Designing a minibinder against a ChrR-like cupin domain

A valine on a loop of the target, surrounded by aromatic side chains from the binder, is the landmark of this site. The target is a ChrR-like cupin domain-containing protein from Bacillales, possibly just one domain of it, and the binder is a helical protein of 91 residues. All structures and binding changes described here are predictions of a computational model rather than experimental observations.

Target sequence: MNLEAKEFIKILKDNEQLWNDSELVGSKIKSYWGNEDEKEVFIAKFAPDTFVPLHDHPGREFTYVLKGEMRVNNKEFYTGDFLTAGPGDCHEILFVKETVCLIITEKNIQFIN

Starting binder sequence: VSEEIKKEAKKIAKKFGVPEKTAVMNLVAGIYVLINAYMREAGEESDHTKEEMKKILEKEKKKLVEHFSNFGYNKEYVEALLDAAEKIILS

This is the structural model for those sequences.
């Protein structure tokens, strides 16, 4: 029992994780966990003035603002705020300040033309 | 996404070896960011000619290139994205 619990627990130290570029200019990520089904848990850091174009969420996404200020469909979110988005919840995001978020996604987002 | 955006993004994607969808996303983002910077600098009243508009856009573009390259992105790539964004805005 405890051997199986040990196999289910992973400890990831922040100072051992590297910032990596994302596809979005202005964004860097620290990936903590992911699987073959696109599920991911990561920290994202955004420069001020970074913009995420309009996108949908094929799976449920959870975002916790660890630090900063962003506008999601022009609605303001600050340090400590939380949002969740699922299929049909289309939004765009402007990062007003340097912002760090914990992000948990079930599926990759889909950009809308 | 307009055909002009797709056309410019394809050039950027080929030059920098990135997926076309990535280049489209970043070009759309670049257009938004550059327009916002222009609007902040130009103010509410803007009966600017294209020449005056280009002057402001060039200034703001240089600031944004430095801004994003200081965050760790390749300067030439950011320049290409914002050059294309400016071209599209002025078209």
């Amino acid at each position: 029992m405890n051997l199986e619990a040990k196999e289910f627990i992973k400890i990831l130290k922040d100072n051992e994780q590297l910032w990596n570029d994302s596809e979005l200019v202005g964004s860097k990520i620290k990936s903590y966990w992911g699987n073959e089904d696109e599920k991911e848990v990561f920290i994202a850091k955004f420069a001020p003035d970074t913009f995420v174009p309009l996108h949908d969420h094929p799976g449920r996404e959870f975002t916790y603002v660890l630090k900063g200020e962003m506008r999601v469909n022009n609605k303001e979110f600050y340090t400590g705020d939380f949002l969740t988005a699922g299929p049909g919840d289309c939004h765009e995001i402007l990062f007003v300040k340097e912002t760090v978020c914990l992000i948990i996604t079930e599926k990759n987002i889909q950009f809308i033309n | 996404v307009s055909e002009e955006i797709k056309k410019e993004a394809k050039k950027i994607a080929k030059k920098f070896g990135v997926p076309e969808k990535t280049a489209v996303m970043n070009l759309v983002a670049g257009i938004y960011v550059l327009i916002n910077a222009y609007m902040r600098e130009a103010g509410e009243e803007s009966d600017h000619t294209k020449e005056e508009m280009k002057k402001i856009l060039e200034k703001e573009k240089k600031k944004l290139v430095e801004h994003f390259s200081n965050f760790g992105y390749n300067k030439e790539y950011v320049e290409a994205l914002l050059d294309a964004a400016e071209k599209i805005i002025l078209s």

The valine is target Val25, in a loop running from Asp21 to Gly26. Nearby, a target strand carries Asp49 and Phe51, with Pro53 just beyond it. Helix 2 of the binder lies across both loop and strand, while binder Phe68 and Phe71 of helix 3, Tyr73 of the following loop and Tyr77 of helix 4 gather around target Val25 and Gly26. Each design mutates the parent sequence, meaning the best binder so far, and is compared with it.

1. The mutation p.Phe71Lys is predicted to impair binding severely. In the parent sequence, this helix 3 ring rests against two target segments, Gly26 to Lys28 and Lys45 to Ala47. With lysine, no reliable complex emerges. A likely reason is that a broad nonpolar face gives way to a flexible, positive chain near target Lys28 and Lys45. The binder keeps Phe71.

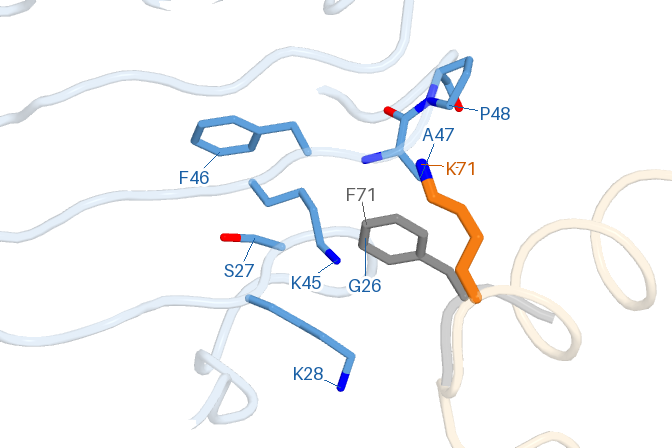
Binder p.Phe71Lys overlaid on the parent pose, with the old side chain in gray, the new one in orange and target residues, including Lys28, Lys45 and Phe46, in blue. The close-ups each come from a single predicted structure, whose polar contacts are dashed; only those that persist from model to model count as bonds in the text.

2. With p.Asn36Arg, in helix 2, computed binding goes up sharply. The asparagine only grazes target Leu94, whereas arginine lies against it and forms a salt bridge with target Asp49. Its length and positive charge plausibly suit this pairing of a hydrophobic residue and an acid. The gain comes despite the like charge of target Arg71 nearby, and although binder Phe71 loses target Ser27 and binder Tyr73 loses target Asp21 and Ser22. This design becomes the parent sequence.

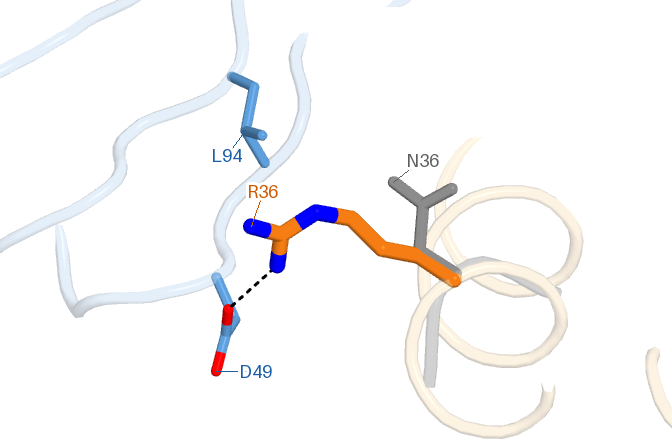
Binder p.Asn36Arg with target Asp49 and Leu94.

3. At the binder's N-terminus, p.Val1Phe leaves predicted binding essentially unchanged. Valine touches target Asn113, while phenylalanine finds no lasting partner. Chain ends are often mobile, so this contact may be worth little. The mutation is not carried forward.

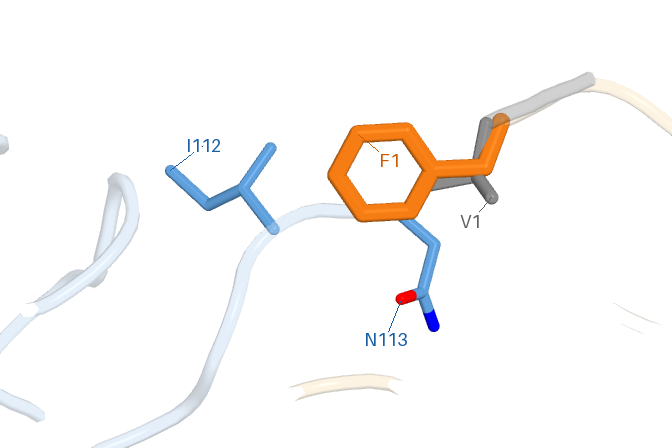
Binder p.Val1Phe with target Ile112 and Asn113.

4. In helix 4, p.Tyr77Asn is strongly disfavored by the calculation. The tyrosine leans on target Val25, and the mutant cannot be placed on the target with confidence. Asparagine is probably too short and polar to cover the valine's methyl groups as a ring does. Binder Tyr77 stays.

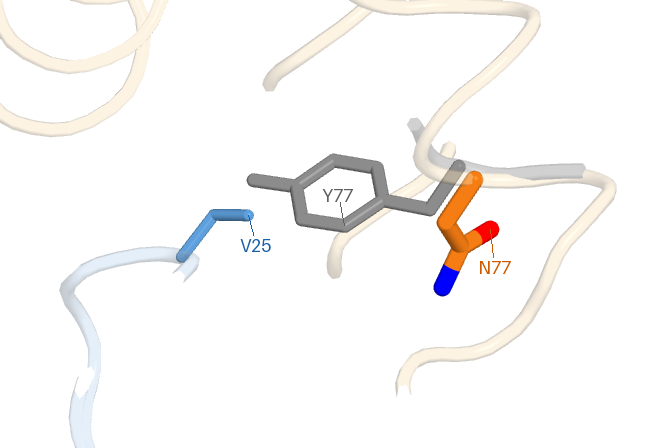
Binder p.Tyr77Asn overlaid on the parent pose, beside target Val25.

5. The pair p.Arg40Glu/p.Tyr73Phe is predicted to diminish binding greatly. In the parent sequence, Arg40 of helix 2 forms a salt bridge with target Asp49, and binder Tyr73 lies along target Val25 to Lys28, hydrogen bonding to the backbone of Ser27 and Lys28. The mutant has no dependable bound structure. Glutamate would set one acid against another, and phenylalanine lacks a hydrogen-bonding hydroxyl, so either or both could be responsible. Neither is kept.

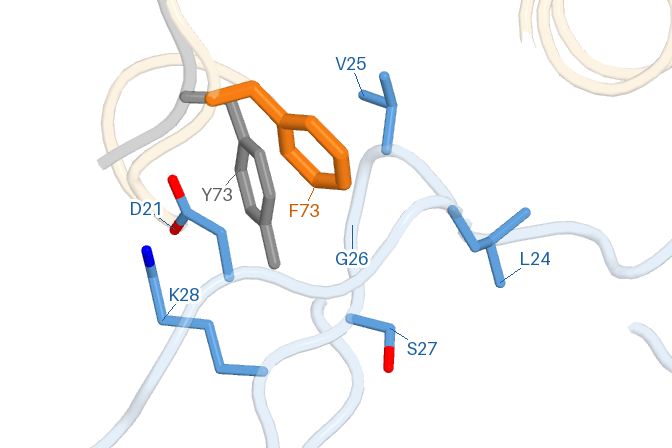
Binder p.Tyr73Phe overlaid on the parent pose, with target Asp21 and Leu24 to Lys28.

6. The helix 2 mutation p.Ala29Thr is computed to be highly unfavorable. The alanine sits against target Phe51 and Pro53. Threonine still touches Phe51 and adds a hydrogen bond to its backbone, but loses Pro53. Elsewhere, binder Phe71 regains target Ser27, and binder Tyr73 regains its bond to the backbone of target Ser22. These additions do not compensate, perhaps because a branched side chain disturbs the close seating of the helix. Alanine is retained.

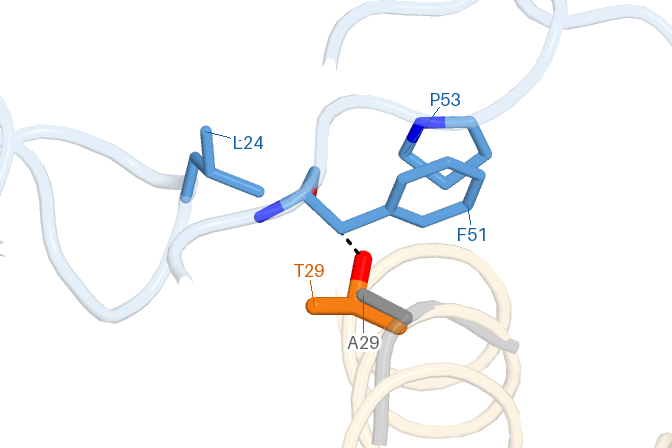
Binder p.Ala29Thr with target Leu24, Phe51 and Pro53.

7. With p.Tyr77Ser, computed binding goes down steeply. The ring that meets target Val25 is removed, and the model finds no convincing arrangement of the two proteins. Serine thus behaves like asparagine, suggesting that small polar residues cannot supply the nonpolar surface needed at this helix 4 position. The parent sequence stands.

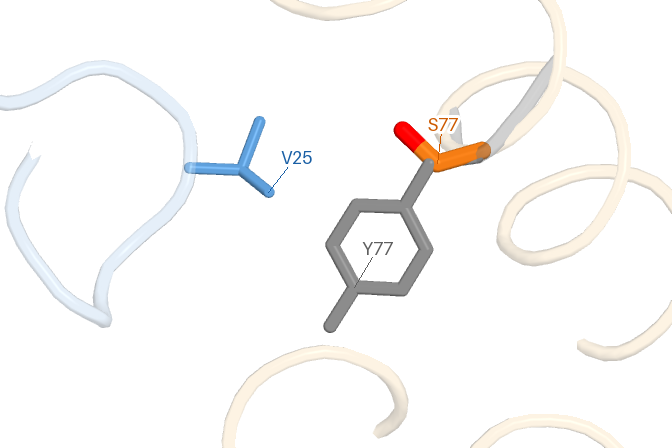
Binder p.Tyr77Ser overlaid on the parent pose, beside target Val25.

8. The combination p.Arg40Lys/p.Leu81Phe is computed to be roughly neutral. Lysine does not maintain the arginine's salt bridge with target Asp49. In helix 4, phenylalanine settles against target Val25, which the leucine hardly reaches, and binder Phe71 picks up target Glu98. A loss and a gain may cancel, or both may be minor. Neither mutation is adopted.

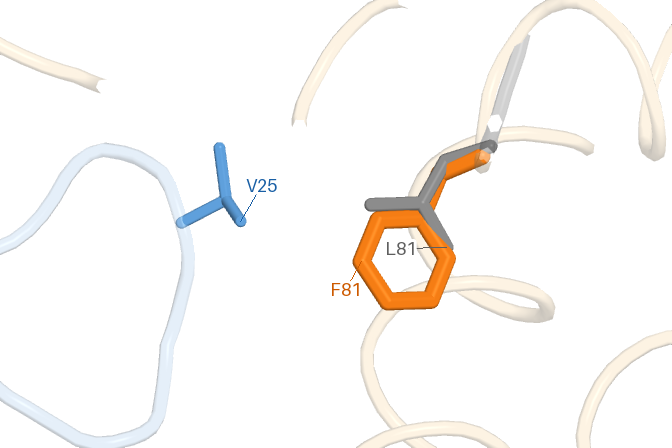
Binder p.Leu81Phe with target Val25.

9. Within helix 2, p.Met25Arg/p.Arg36Val is predicted to impair binding drastically. Binder Met25 normally nestles among target Glu23, Leu24, Pro53 and Phe111, while binder Arg36 engages target Asp49 and Leu94. The mutant's placement is uncertain. Putting a charge into a mostly nonpolar patch and removing a salt bridge are both plausible costs, but this design cannot separate them. Both mutations are dropped.

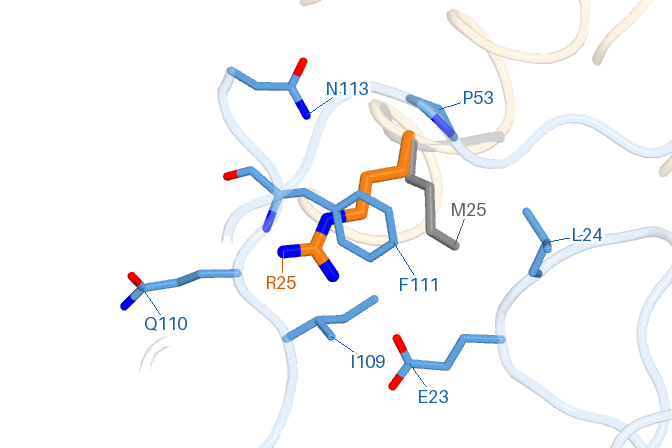
Binder p.Met25Arg overlaid on the parent pose, with target residues including Glu23, Leu24, Pro53 and Phe111.

10. The mutation p.Phe71Ile is heavily disfavored by the calculation. In the current parent sequence the ring contacts target Ala47 and Pro48, and isoleucine yields no trustworthy complex. Since isoleucine is also hydrophobic, the position seems to need the reach or flat shape of the ring as well. Phenylalanine remains.

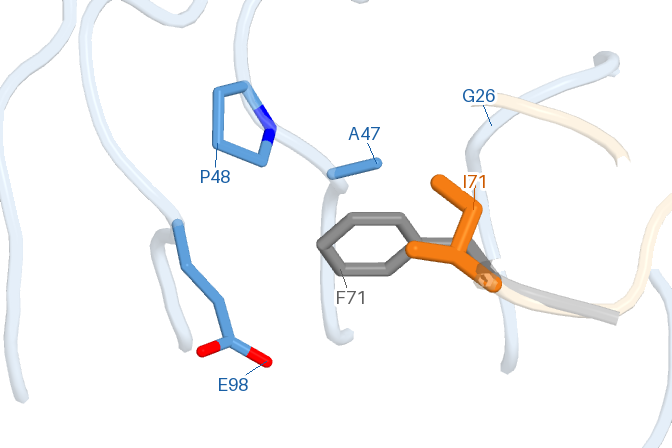
Binder p.Phe71Ile overlaid on the parent pose, with target Gly26, Ala47, Pro48 and Glu98.

11. The pair p.Glu60Gln/p.Tyr73Trp is predicted to boost binding. Binder position 60, in helix 3, has no persistent target contact before or after. At binder position 73, tryptophan keeps the contact with target Val25 to Ser27 and the hydrogen bond to the Ser27 backbone, gives up target Lys28, and extends over target Asp21, Ser22 and Leu24. Binder Phe71 also gains target Glu98. Wider coverage of the loop by the larger ring is a reasonable explanation, although an effect of removing the glutamate's charge cannot be excluded. Both mutations enter the parent sequence.

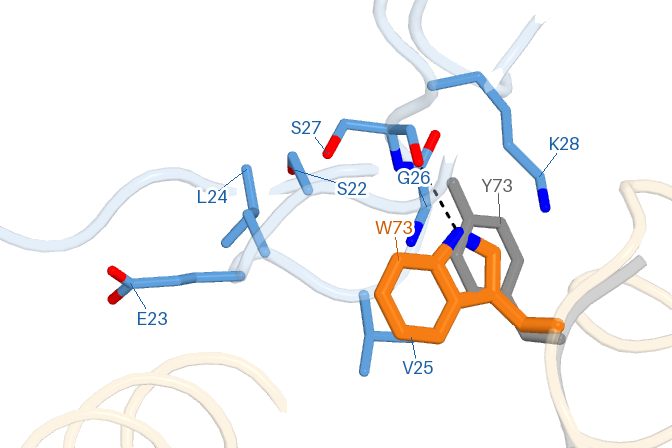
Binder p.Tyr73Trp with target Ser22 to Lys28.

12. With p.Ala29Tyr, computed binding goes down by a wide margin. A large ring replaces the methyl group facing target Phe51 and Pro53, and no well-defined complex results. There is presumably too little room between helix 2 and the target for tyrosine. The mutation is discarded.

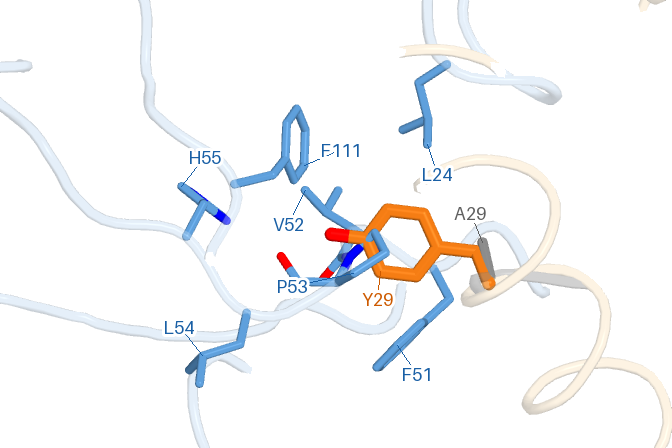
Binder p.Ala29Tyr overlaid on the parent pose, with target Leu24, Phe51 to His55 and Phe111.

13. The combination p.Ala29Ser/p.Phe71Leu is computed to be very unfavorable. In the parent sequence, Ala29 meets target Phe51 and Pro53, and binder Phe71 meets target Gly26, Lys45 to Ala47 and Glu98. The model cannot settle on a position for the mutant. Serine brings a hydroxyl to a nonpolar contact and leucine removes the ring, but the result cannot be assigned to either alone. The parent sequence is unchanged.

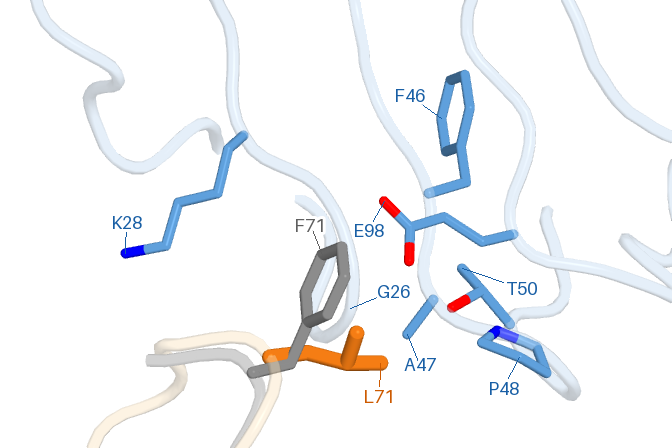
Binder p.Phe71Leu overlaid on the parent pose, with target residues including Gly26, Phe46, Ala47 and Glu98.

14. In helix 2, p.Val33Ala is predicted to diminish binding. Valine only brushes target Asp49 and Phe51, and alanine makes no regular contact. Binder Arg36 is also no longer close to target Arg71, which should if anything help. The contacts therefore explain this result poorly. Binder Val33 is kept.

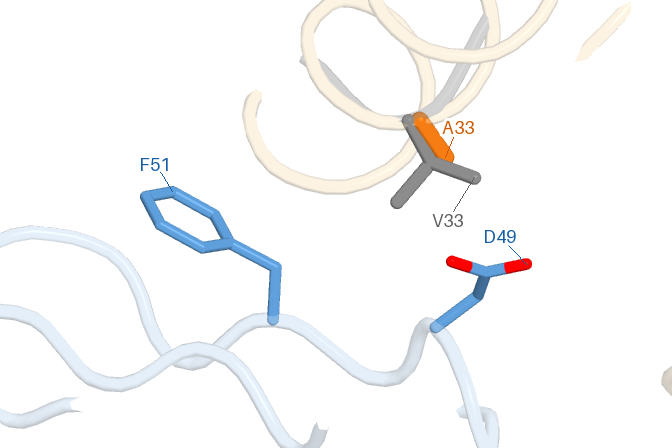
Binder p.Val33Ala with target Asp49 and Phe51.

15. The mutation p.Met25Phe is strongly disfavored by the calculation. Like methionine, the ring touches target Leu24, Pro53 and Phe111, but it trades target Glu23 for Val52. Along helix 2, binder Thr22 loses a hydrogen bond to target Glu23, and binder Ala29 loses contact with target Phe51. The rigid ring may shift the helix where flexible methionine adapts to the surface. Methionine stays.

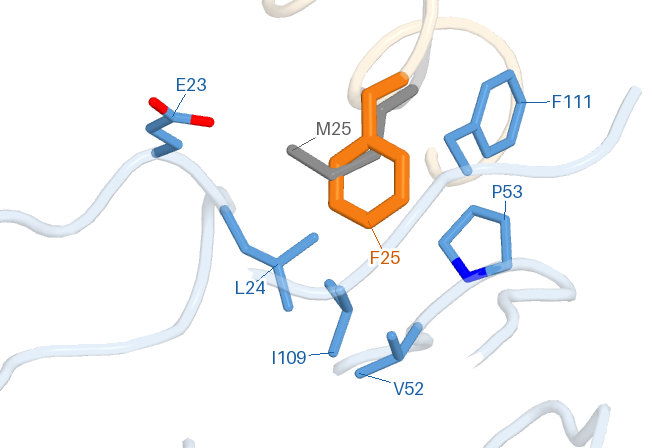
Binder p.Met25Phe with target Glu23, Leu24, Val52, Pro53, Ile109 and Phe111.

16. The mutation p.Ala29Leu is predicted to impair binding greatly. Alanine's fit against target Phe51 and Pro53 gives way to a complex too uncertain to interpret. Leucine matches the nonpolar character of those residues, so, taken with threonine and tyrosine, it points to size as the likely problem. The binder retains Ala29.

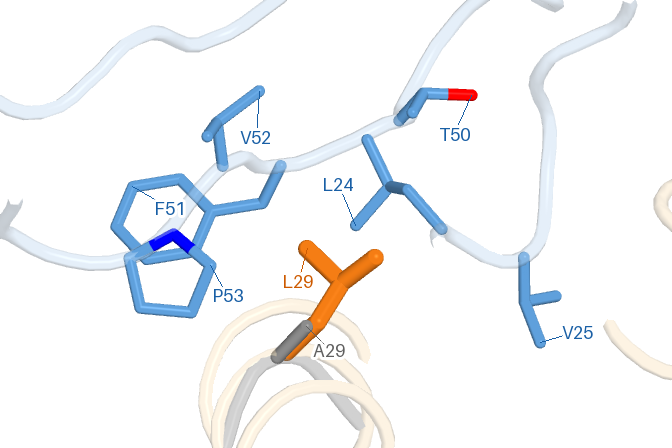
Binder p.Ala29Leu overlaid on the parent pose, with target Leu24, Val25 and Thr50 to Pro53.

17. In helix 2, p.Gly30Gln is predicted to improve binding. Glycine has no stable target contact, and glutamine just skims target Val25. Meanwhile binder Thr22 loses its hydrogen bond to target Glu23, and binder Phe68 loses target Thr50, so the contacts do not account for the gain. Glutamine favors helices much more than glycine does and may steady this one. The mutation is carried forward.

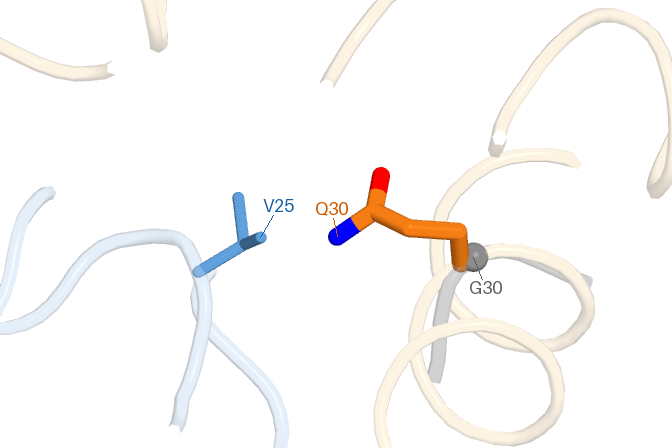
Binder p.Gly30Gln with target Val25.

Design 17 is the best overall. It carries p.Gly30Gln/p.Asn36Arg/p.Glu60Gln/p.Tyr73Trp, its interface is modelled with confidence, and the calculation favors it over the starting binder by a large margin.

Final binder sequence: VSEEIKKEAKKIAKKFGVPEKTAVMNLVAQIYVLIRAYMREAGEESDHTKEEMKKILEKQKKKLVEHFSNFGWNKEYVEALLDAAEKIILS

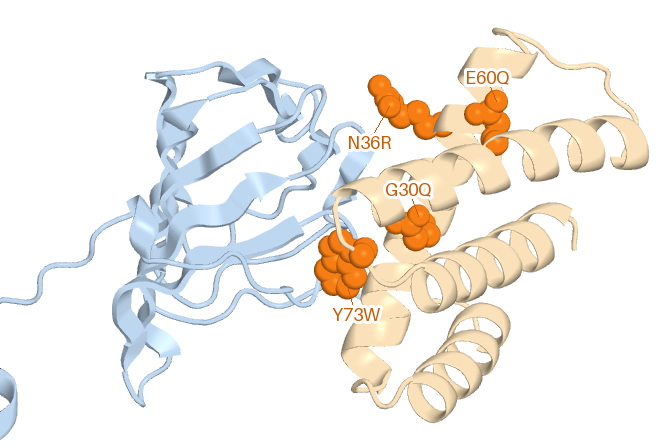
The whole final complex, with the target in pale blue, the binder in pale orange and the side chains that differ from the start as orange spheres.

Along helix 2 of the binder, the predictions favor a flexible, nonpolar methionine at position 25 against target Leu24, Pro53 and Phe111, and a small alanine at 29 against target Phe51 and Pro53. They prefer glutamine to glycine at binder position 30, valine to alanine at 33, and a long, positive arginine at 36 that reaches target Asp49 and Leu94. Binder Arg40 also pairs with that aspartate, though its own contribution is unresolved.

Around the target's Val25 loop, the predictions favor aromatic binder residues: Phe71, Tyr77 and Trp73, the last tested only together with Gln60. Binder Asn26, His67 and Gly72 add hydrogen bonds, and binder Tyr32 and Phe68 add packing, but these positions are untested. The binder changes to avoid, according to the calculation, are added bulk at 29, a rigid phenyl ring at 25, loss of the ring at 71 and small polar residues at 77.